The target is a response regulatory domain-containing protein from bacteria, a member of the family whose receiver domains are switched by phosphorylation of an aspartate.

Target sequence: MYREDGISRDDHGKDGTGMTGPQVRTGAERNGTILLVEDSDVVREVIARMLENGGFDVHKASGGEKALSLLRSGDVPFDLLLIDVVMPEMSGVELADRVASEHPETRILFMTGHSDDMVSGKGMLGGNREYIGKPFSQGEILEKVRVILSR

The site is built mainly on one target helix, from Asp41 to Met50. It offers a greasy strip (Val42, Val43, Val46, Ile47, Met50) edged with charge: Asp41 and Glu45 are negative, Arg49 positive. Beside it runs a loop, Lys134 to Ser137, with Pro135 and Phe136 exposed, and Glu140 lies just beyond.

The binder is a three-helix miniprotein of 70 residues. Its helices 2 and 3, and the loop joining them, face the target.

Starting binder sequence: SRRERERLYRELLRRLRERERRRAAAGEPPVITPADVLELDRVFEGLDIDEDMLDDAARILERVAEARAA

Predicted complex (target, then binder):
């Protein structure tokens, strides 16, 4: 008696059938809206410029309380918060915890220092949070943001 | 590389000082303080500035210094 070994639990074809011609619009308004949280005035403006060069709409906050005020106003639907981990008064981790509670749909990317043990993925950020290590280039931050927003 | 970063740091500093010389020649008050020049360290500690960003970075530093002086 022969049995077919056709038990293949195929999750599904990776085939792209069902893709209708993508009309990806490339205007700045289409790339995403970022809230940048950075306490240094100069560093904040340079990072904002890098993101704007990549076609993102960038809003700025000098600290955590300002960032929360902008989020709670509801005027702008932010796709991503880009947060410096180390800030005076409210840390980036504390800000992220509040955002995750109040705005769970908003994505978070941390900017971390060289010797931050968060590089292990188990430090103060927890294992599931995204980060980019300083120093970073324009190309590096743009690639990281695009990957996160494509998910 | 460290050598390239040091070169870009020096070039940014040169562009900032040239902008201040142009202000002085035009009879305008100086905007950039020695403390504002120290902001270059914070920029290069956090960011890898490339050659295409140098003019933008210089202009940004000047505008931030102007806002602080106001």
């Amino acid at each position: 008696m022969y049995r077919e070994d056709g038990i293949s639990r195929d999750d599904h074809g990776k085939d792209g059938t069902g893709m209708t011609g993508p009309q990806v619009r490339t205007g700045a308004e289409r790339n995403g809206t970022i809230l940048l949280v950075e306490d240094s005035d100069v560093v904040r403006e340079v990072i904002a410029r890098m993101l704007e060069n990549g076609g993102f709409d960038v809003h700025k906050a000098s600290g955590g309380e300002k960032a929360l005020s902008l989020l709670r106003s509801g005027d702008v639907p932010f796709d991503l918060l880009l947060i410096d981990v180390v800030m005076p008064e409210m840390s980036g981790v504390e800000l992220a915890d509040r955002v995750a509670s109040e705005h769970p749909e908003t994505r978070i990317l941390f900017m971390t220092g060289h010797s931050d043990d968060m590089v292990s993925g188990k430090g103060m950020l927890g294992g599931n949070r995204e980060y980019i290590g300083k120093p970073f280039s324009q190309g590096e931050i743009l690639e990281k943001v695009r990957v996160i927003l494509s998910r | 590389s460290r050598r390239e970063r040091e070169r870009l740091y020096r070039e940014l500093l040169r562009r900032l000082r040239e902008r201040e010389r142009r202000r002085a020649a035009a009879g305008e008050p100086p905007v950039i303080t020695p403390a504002d020049v120290l902001e270059l360290d914070r920029v290069f500690e956090g960011l890898d500035i490339d050659e295409d960003m140098l003019d933008d970075a210089a202009r940004i530093l000047e505008r931030v210094a102007e806002a602080r002086a106001a």

In this starting model, binder Leu47, in the loop, sits among target Val46, Ile47, Met50 and Phe136. On binder helix 3, Ile60 covers Val46, while Asp56 and Arg68 form salt bridges with target Arg49 and Asp41. Nothing here was measured in a laboratory: the structures and the outcomes are all computed. Each round's mutations are made in the parent sequence, the best design so far.

## Round 1: R68S

In terms of binding the target, R68S presumably makes the binder far inferior to the parent sequence, which stays unchanged. Position 68 is near the end of binder helix 3, where Arg68 forms a salt bridge with target Asp41. Serine is short and uncharged, so it cannot replace that bridge. The loss may contribute, but the model gives no trustworthy placement for the variant, and one lost bridge does not fully explain so large a predicted drop.

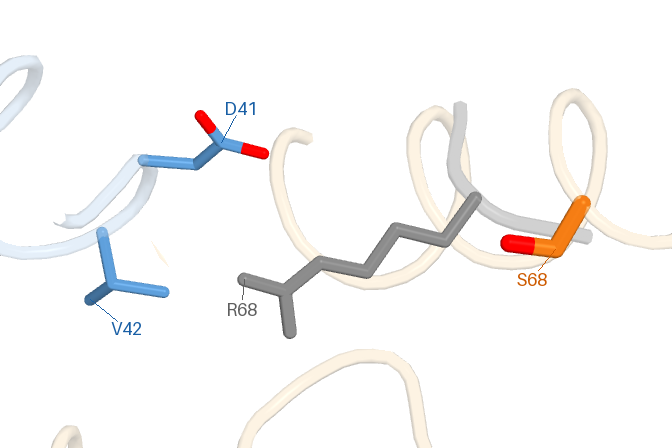
R68S near target Asp41 and Val42, with the old side chain in gray, the new one in orange and the target's residues in blue. Only one of the repeated predictions is pictured each time, with dashes for its possible hydrogen bonds; the discussion ignores those that don't recur across predictions.

## Round 2: R5W, R42M and I60W

The R5W, R42M, I60W variant is a drop: it is predicted to bind the target far worse, and the parent sequence stays. Arg5 on binder helix 1 and Arg42 on helix 2 only graze the target, at Pro135 and at Ser40 and Val43. Ile60 on helix 3 does more, lying against target Glu45, Val46 and Arg49. Tryptophan is much bulkier than isoleucine and may not fit there. That is only a suspicion, since the three mutations came together and the variant's pose is too uncertain to read.

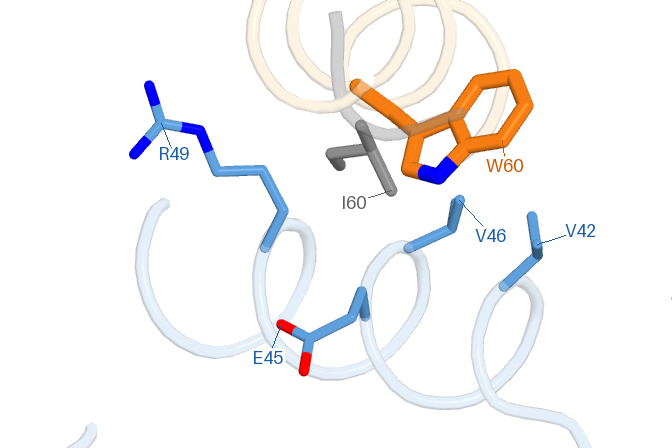
I60W, laid onto the earlier design's pose, with target Val42, Glu45, Val46 and Arg49.

## Round 3: V43I, L47W and D48M

Following V43I, L47W and D48M, the target is predicted to be bound far worse than by the parent sequence, which is kept. The modelled contacts rearrange. Binder Leu47 had sat among target Val46, Ile47, Met50 and Phe136; Trp47 only brushes Phe136 and Ser137. Met48 makes no lasting contact where Asp48 had touched Pro135 and Ser137, and the backbone hydrogen bonds from binder residues 46 and 48 to Phe136 vanish. Ile43 does gain Val43 and Val46 on the target. The large indole may be too big for leucine's place, though the round cannot separate the three mutations.

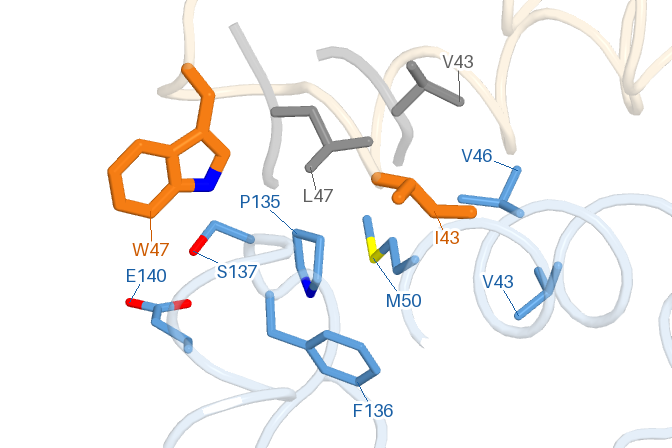
L47W and V43I, with the old binder laid onto the new pose, near target Val43, Val46, Met50, Pro135, Phe136, Ser137 and Glu140.

## Round 4: R68E

Assessed R68E: by prediction, the binder falls far short of the parent sequence, which carries on. The mutation reverses the charge at the end of helix 3. Arg68 had paired with target Asp41, whereas Glu68 finds no stable partner. The whole pose shifts too, and binder Glu39, Gly46 and Ile60 lose contacts far from the mutation. A likely reason is repulsion, since a glutamate here would bring a negative charge towards a negative aspartate.

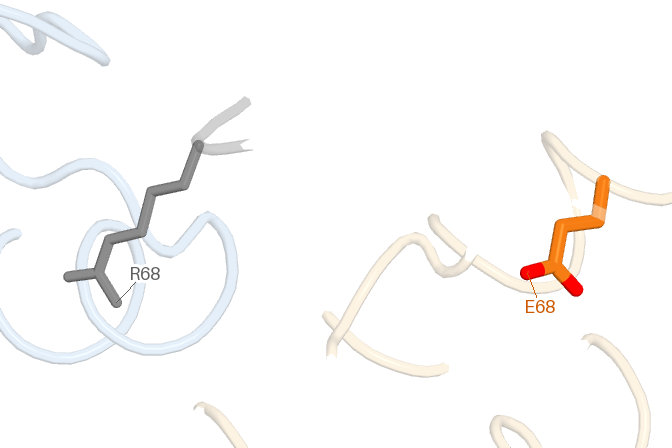
R68E, with the old binder laid onto the new pose; no target residue is close enough to be drawn.

## Round 5: D48I

In terms of binding the target, D48I presumably makes the binder superior to the parent sequence, so the mutation is carried forward. Position 48 is in the loop between binder helices 2 and 3. Asp48 touched target Pro135 and Ser137 but lay near Glu140, another negative charge. Ile48 keeps those two contacts, adds Phe136, and retains the backbone hydrogen bond with Phe136. The gain probably comes from swapping a charge in an unfavourable setting for a greasy side chain that suits proline and phenylalanine.

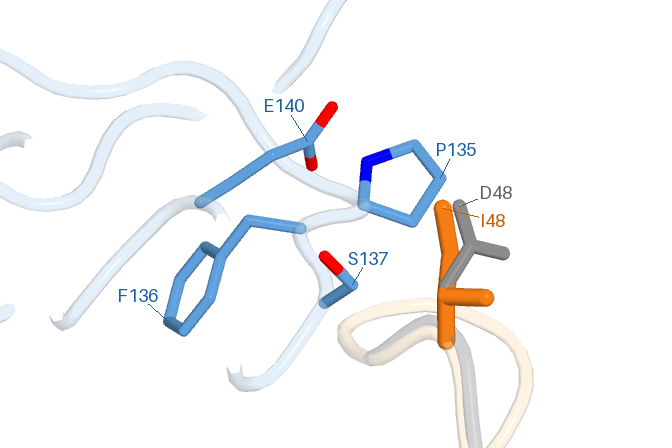
D48I beside target Pro135, Phe136, Ser137 and Glu140.

## Round 6: L16V

The L16V variant brings no gain and no loss: it is predicted to bind about as well as the parent sequence, which now carries Ile48 and stays as it is. Position 16 is on binder helix 1, and neither leucine nor valine there has a lasting contact with the target. The mutation trims one greasy side chain to a slightly smaller one, away from the interface, so a flat result is unsurprising.

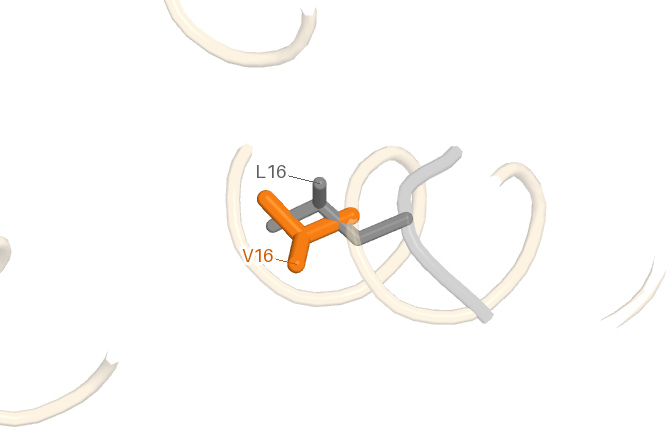
L16V on binder helix 1, with no target residue close enough to be drawn.

## Round 7: R59E

Following R59E, the target is predicted to be bound about as well as by the parent sequence, and the mutation is not carried forward. Arg59 is on binder helix 3, in the neighbourhood of target Arg49 but without a steady contact. Glu59 puts an opposite charge there, yet it only grazes Arg49. Binder Met53 also picks up target Gln138 in the model. The attraction is probably too loose to matter: opposite charges help little unless they settle into a real pairing.

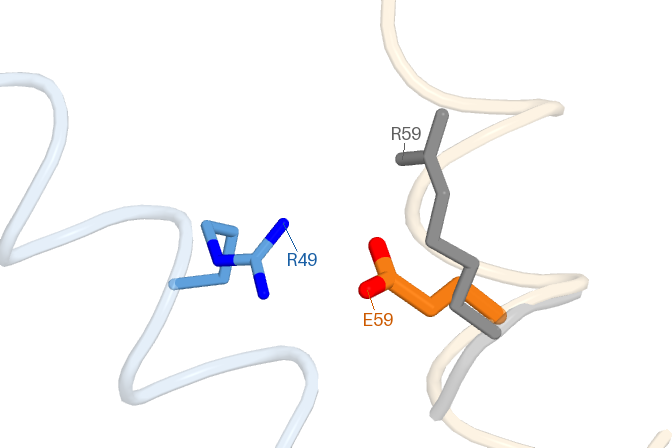
R59E near target Arg49.

## Round 8: I48L, M53V and V64I

Assessed I48L, M53V and V64I together: the binder is predicted to perform far worse than the parent sequence, which remains. Two of the three positions hardly change their contacts. Leu48 touches the same Pro135, Phe136 and Ser137 as Ile48 and keeps the backbone hydrogen bond, and Ile64 on helix 3 still covers target Asp41 and Val42. At position 53, also on helix 3, the shorter valine keeps Met50 but loses Arg49. That lost reach may matter, but the round does not isolate it, and the contacts alone do not account for so large a drop.

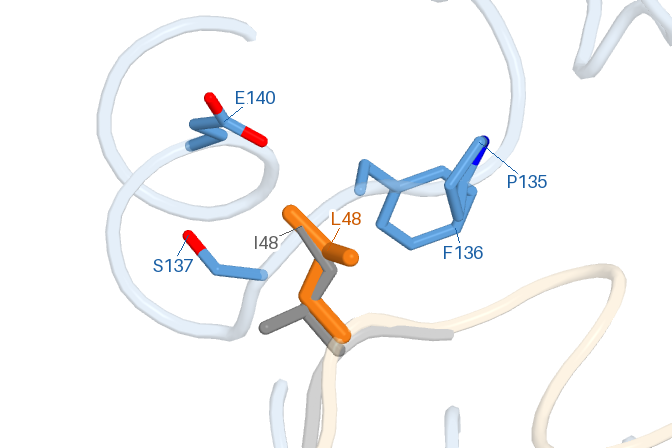
I48L beside target Pro135, Phe136, Ser137 and Glu140.

## Round 9: E45Q, L47P and I48L

In terms of binding the target, E45Q, L47P and I48L together presumably make the binder far inferior to the parent sequence, which is unchanged. Glu45, near the end of binder helix 2, merely grazes target Pro135. Leu47 is the deeply engaged one, among Val46, Ile47, Met50 and Phe136. Proline is smaller and stiffens the backbone, so it may disturb the loop as well as give up contact. No reliable pose emerges, however, and the blame cannot be divided among the three.

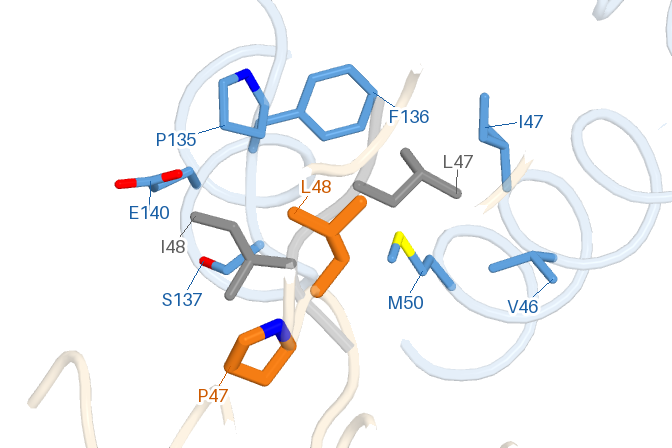
I48L and L47P near target Val46, Ile47, Met50, Pro135, Phe136, Ser137 and Glu140.

## Round 10: E39Q, L47S and D56E

The E39Q, L47S, D56E variant is a drop, with far weaker binding predicted, and the parent sequence stays. On binder helix 2, Glu39 lies against target Val42; on helix 3, Asp56 has a salt bridge with target Arg49. Glutamate at 56 keeps the negative charge on a longer arm. Serine at 47 is the starkest change in character, putting a small polar group where leucine met a greasy pocket. That may be the main fault, but the mutations came together and the model offers no dependable pose.

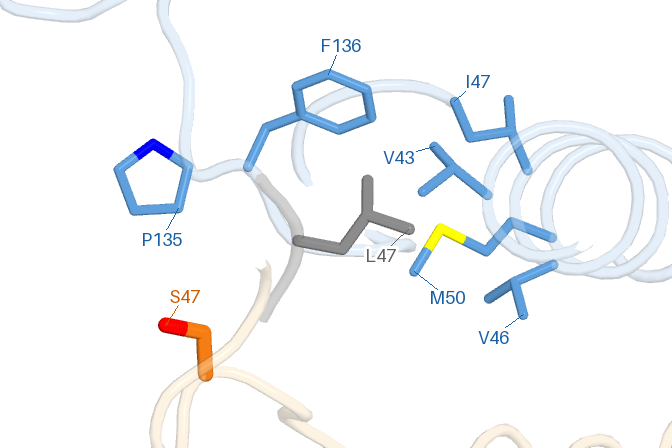
L47S, laid onto the earlier design's pose, near target Val43, Val46, Ile47, Met50, Pro135 and Phe136.

## Round 11: G46Y

Following G46Y, the target is predicted to be bound about as well as by the parent sequence, so glycine stays. Gly46 closes binder helix 2 and contributes only a backbone hydrogen bond with target Phe136. Tyr46 keeps that bond and adds a good deal: contact with target Val43 and Lys134, and a hydrogen bond with Asp84. Why these extras bring no predicted gain is not visible in the contacts. It is a useful caution that more contacts need not mean a better binder.

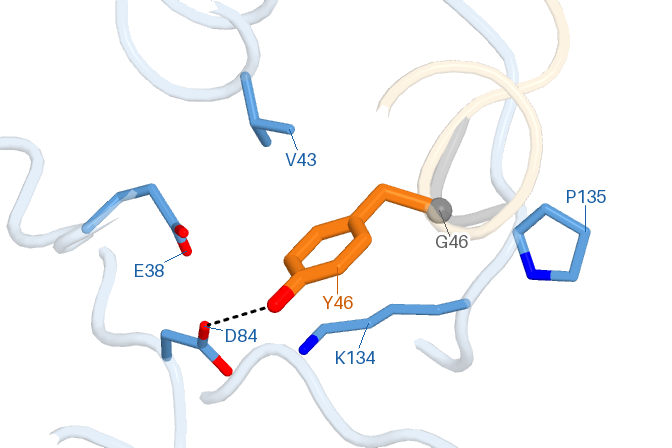
G46Y with target Glu38, Val43, Asp84, Lys134 and Pro135.

## Round 12: L47K

Assessed L47K, this time alone: the binder is predicted to do far worse than the parent sequence, which is kept. Leu47 in the loop is surrounded by target Val46, Ile47, Met50 and Phe136, all greasy. Lysine carries a positive charge that such surroundings cannot satisfy, which is the likely reason for the drop. The model no longer places the binder with any certainty, so the new side chain's own contacts cannot be described.

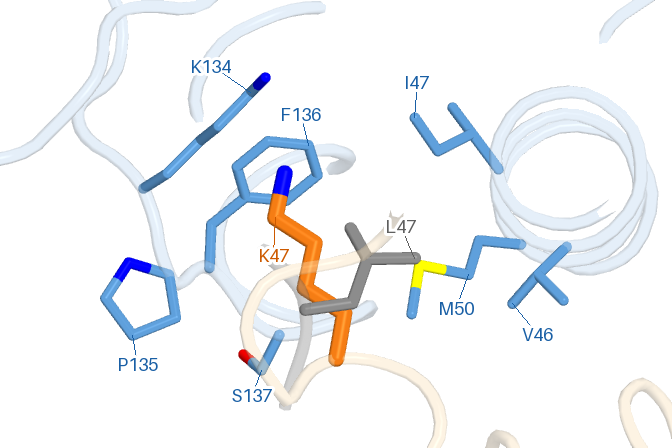
L47K, laid onto the earlier design's pose, near target Val46, Ile47, Met50, Lys134, Pro135, Phe136 and Ser137.

## Round 13: M53V

In terms of binding the target, M53V presumably makes the binder far inferior to the parent sequence, which continues unchanged. On binder helix 3, Met53 reaches both Arg49 and Met50 of the target; Val53 touches only Met50. Valine is just as greasy but shorter, so lost reach is the natural inference. As this mutation stands alone, the predicted drop belongs to it, though its size is more than one missing contact would suggest.

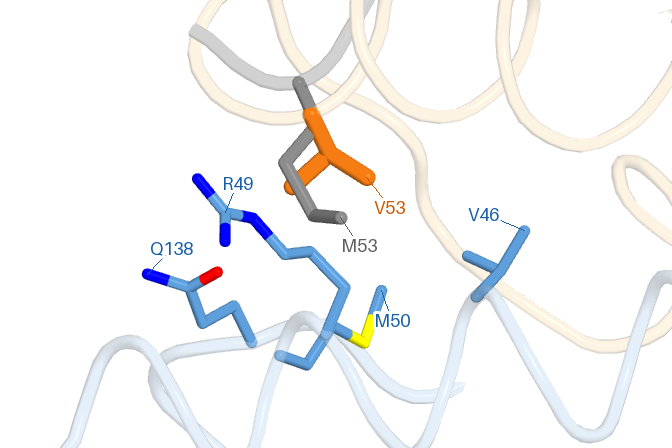
M53V near target Val46, Arg49, Met50 and Gln138.

## Round 14: R42E, E45Q and L61Q

The R42E, E45Q, L61Q variant is a drop: the target is predicted to be bound far worse, and the parent sequence stays. The binder adopts a different pose. Arg42 on helix 2 had hovered near target Glu38 and Asp39, both negative, and Glu42 holds no steady contact. Leu61 on helix 3 had covered Val42, and the polar Gln61 does not. Gln45 merely grazes Ser137. Like charges at 42 and a lost greasy contact at 61 are both plausible causes, and the round cannot choose between them.

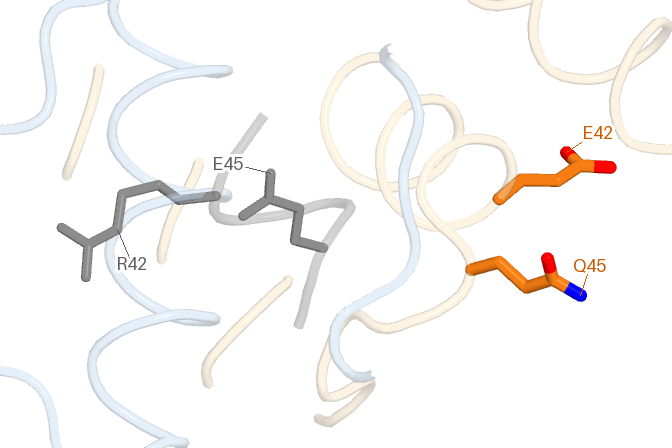
R42E and E45Q, with the old binder laid onto the new pose; no target residue is close enough to be drawn.

## Round 15: R68A

Following R68A, the target is predicted to be bound about as well as by the parent sequence, and Arg68 is retained. Alanine gives up the salt bridge with target Asp41 and leaves no steady contact in its place. The bridge therefore seems to add little in this parent sequence, perhaps because it sits at the interface's edge. This also weakens the lost bridge as an explanation for R68S, although that mutation was made before Ile48 was in place.

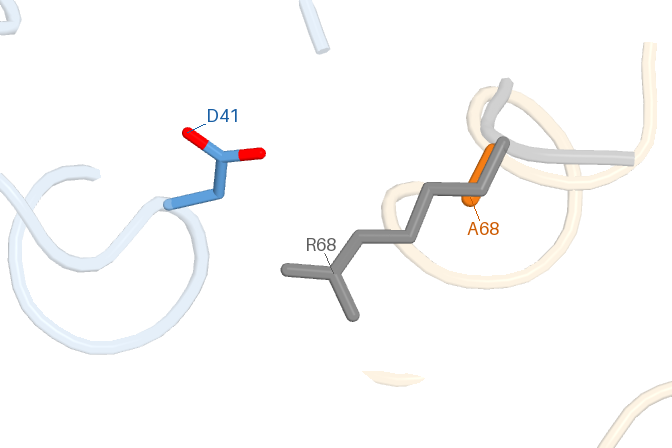
R68A near target Asp41.

## Round 16: E45D, D52E and A57I

Assessed E45D, D52E and A57I together: the binder is predicted to outperform the parent sequence, and all three mutations are carried forward. Asp45 grazes target Pro135 just as Glu45 did, and position 52, on binder helix 3, has no steady contact before or after. Position 57, also on helix 3, does change: Ala57 touched nothing, while Ile57 reaches target Val46. Arg68 also lies closer against Asp41. The added greasy contact is a reasonable explanation, but no variant separates A57I from its companions.

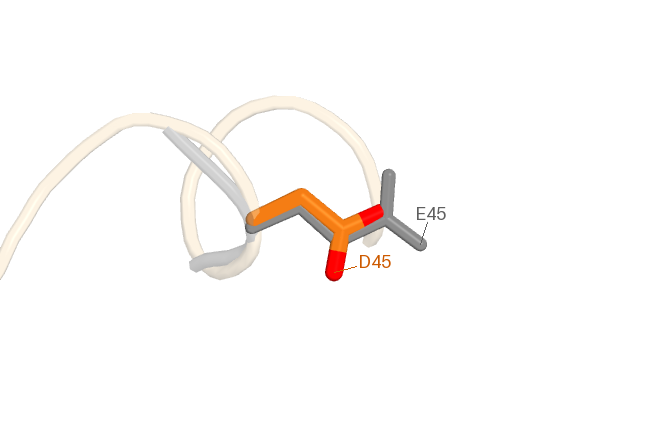
E45D at the end of binder helix 2, with no target residue close enough to be drawn.

## Round 17: I60W

In terms of binding the target, I60W presumably makes the binder far inferior to the parent sequence, which keeps its isoleucine. Trp60 on helix 3 still covers target Glu45 and Val46 and even adds Arg49. Elsewhere, though, binder Glu39 trades its contact with Val42 for a hydrogen bond with Ser40, and Arg68 loses Asp41 altogether. The bulk of tryptophan probably disturbs the fit around it, costing more than its own contact returns.

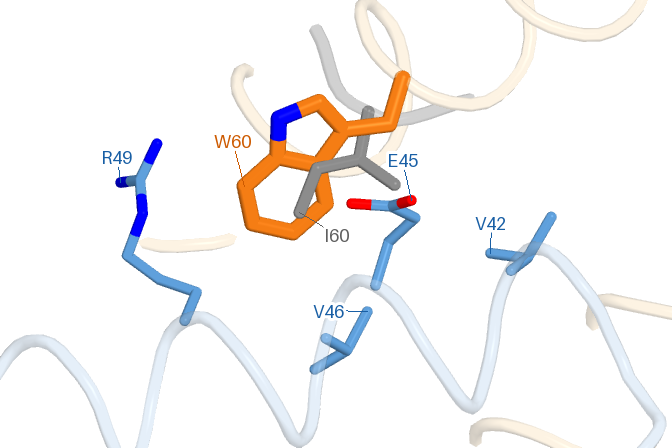
I60W with target Val42, Glu45, Val46 and Arg49.

## The final design

The best design is the parent sequence as it stood after Round 16, differing from the start by D48I, E45D, D52E and A57I. It is predicted to bind far better than the starting binder, through a confidently modelled interface.

Final binder sequence: SRRERERLYRELLRRLRERERRRAAAGEPPVITPADVLELDRVFDGLIIDEEMLDDIARILERVAEARAA

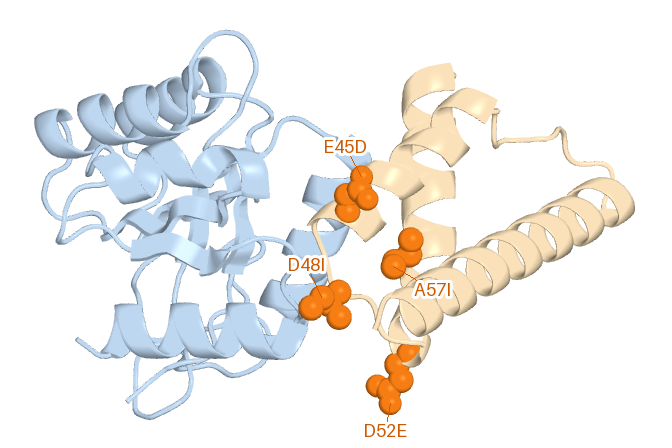
The whole final complex, with the target in pale blue, the binder in pale orange and the side chains that differ from the start as orange spheres.

## What this target wants from a binder

The predictions favor a greasy centre, closely fitted. Binder position 47 matters most clearly: leucine fills the space between target Val46, Ile47, Met50 and Phe136. Lysine alone is predicted to ruin it, and tryptophan, proline and serine each appeared only in groups that failed badly. Next to it, position 48 favors isoleucine against Pro135 and Phe136, away from the charge conflict that aspartate had with Glu140. Leucine there remains unsettled, having been tried only in company.

On binder helix 3, the predictions favor methionine at 53, long enough to reach along the target helix, and isoleucine at 60, where tryptophan is too disruptive. Isoleucine at 57 looks helpful against Val46, though its credit is shared with E45D and D52E. Leucine at 61 and valine at 64 cover Val42 in the final model, but neither position was tested alone.

Charge plays its part at the rim. Asp56 pairs with target Arg49, and Arg42 with Glu38 and Asp39, but mutations there came only in groups. At position 68, arginine suits Asp41 and glutamate is best avoided; alanine costs little in the later design, so the salt bridge looks optional, and the poor result for serine stays unexplained. Positions 16, 46 and 59 tolerated the single mutations tried. The broad advice the predictions favor is to protect the snug greasy core first, keep negative charge away from Asp41 and Glu140, and not to expect extra size or extra contacts to pay by themselves.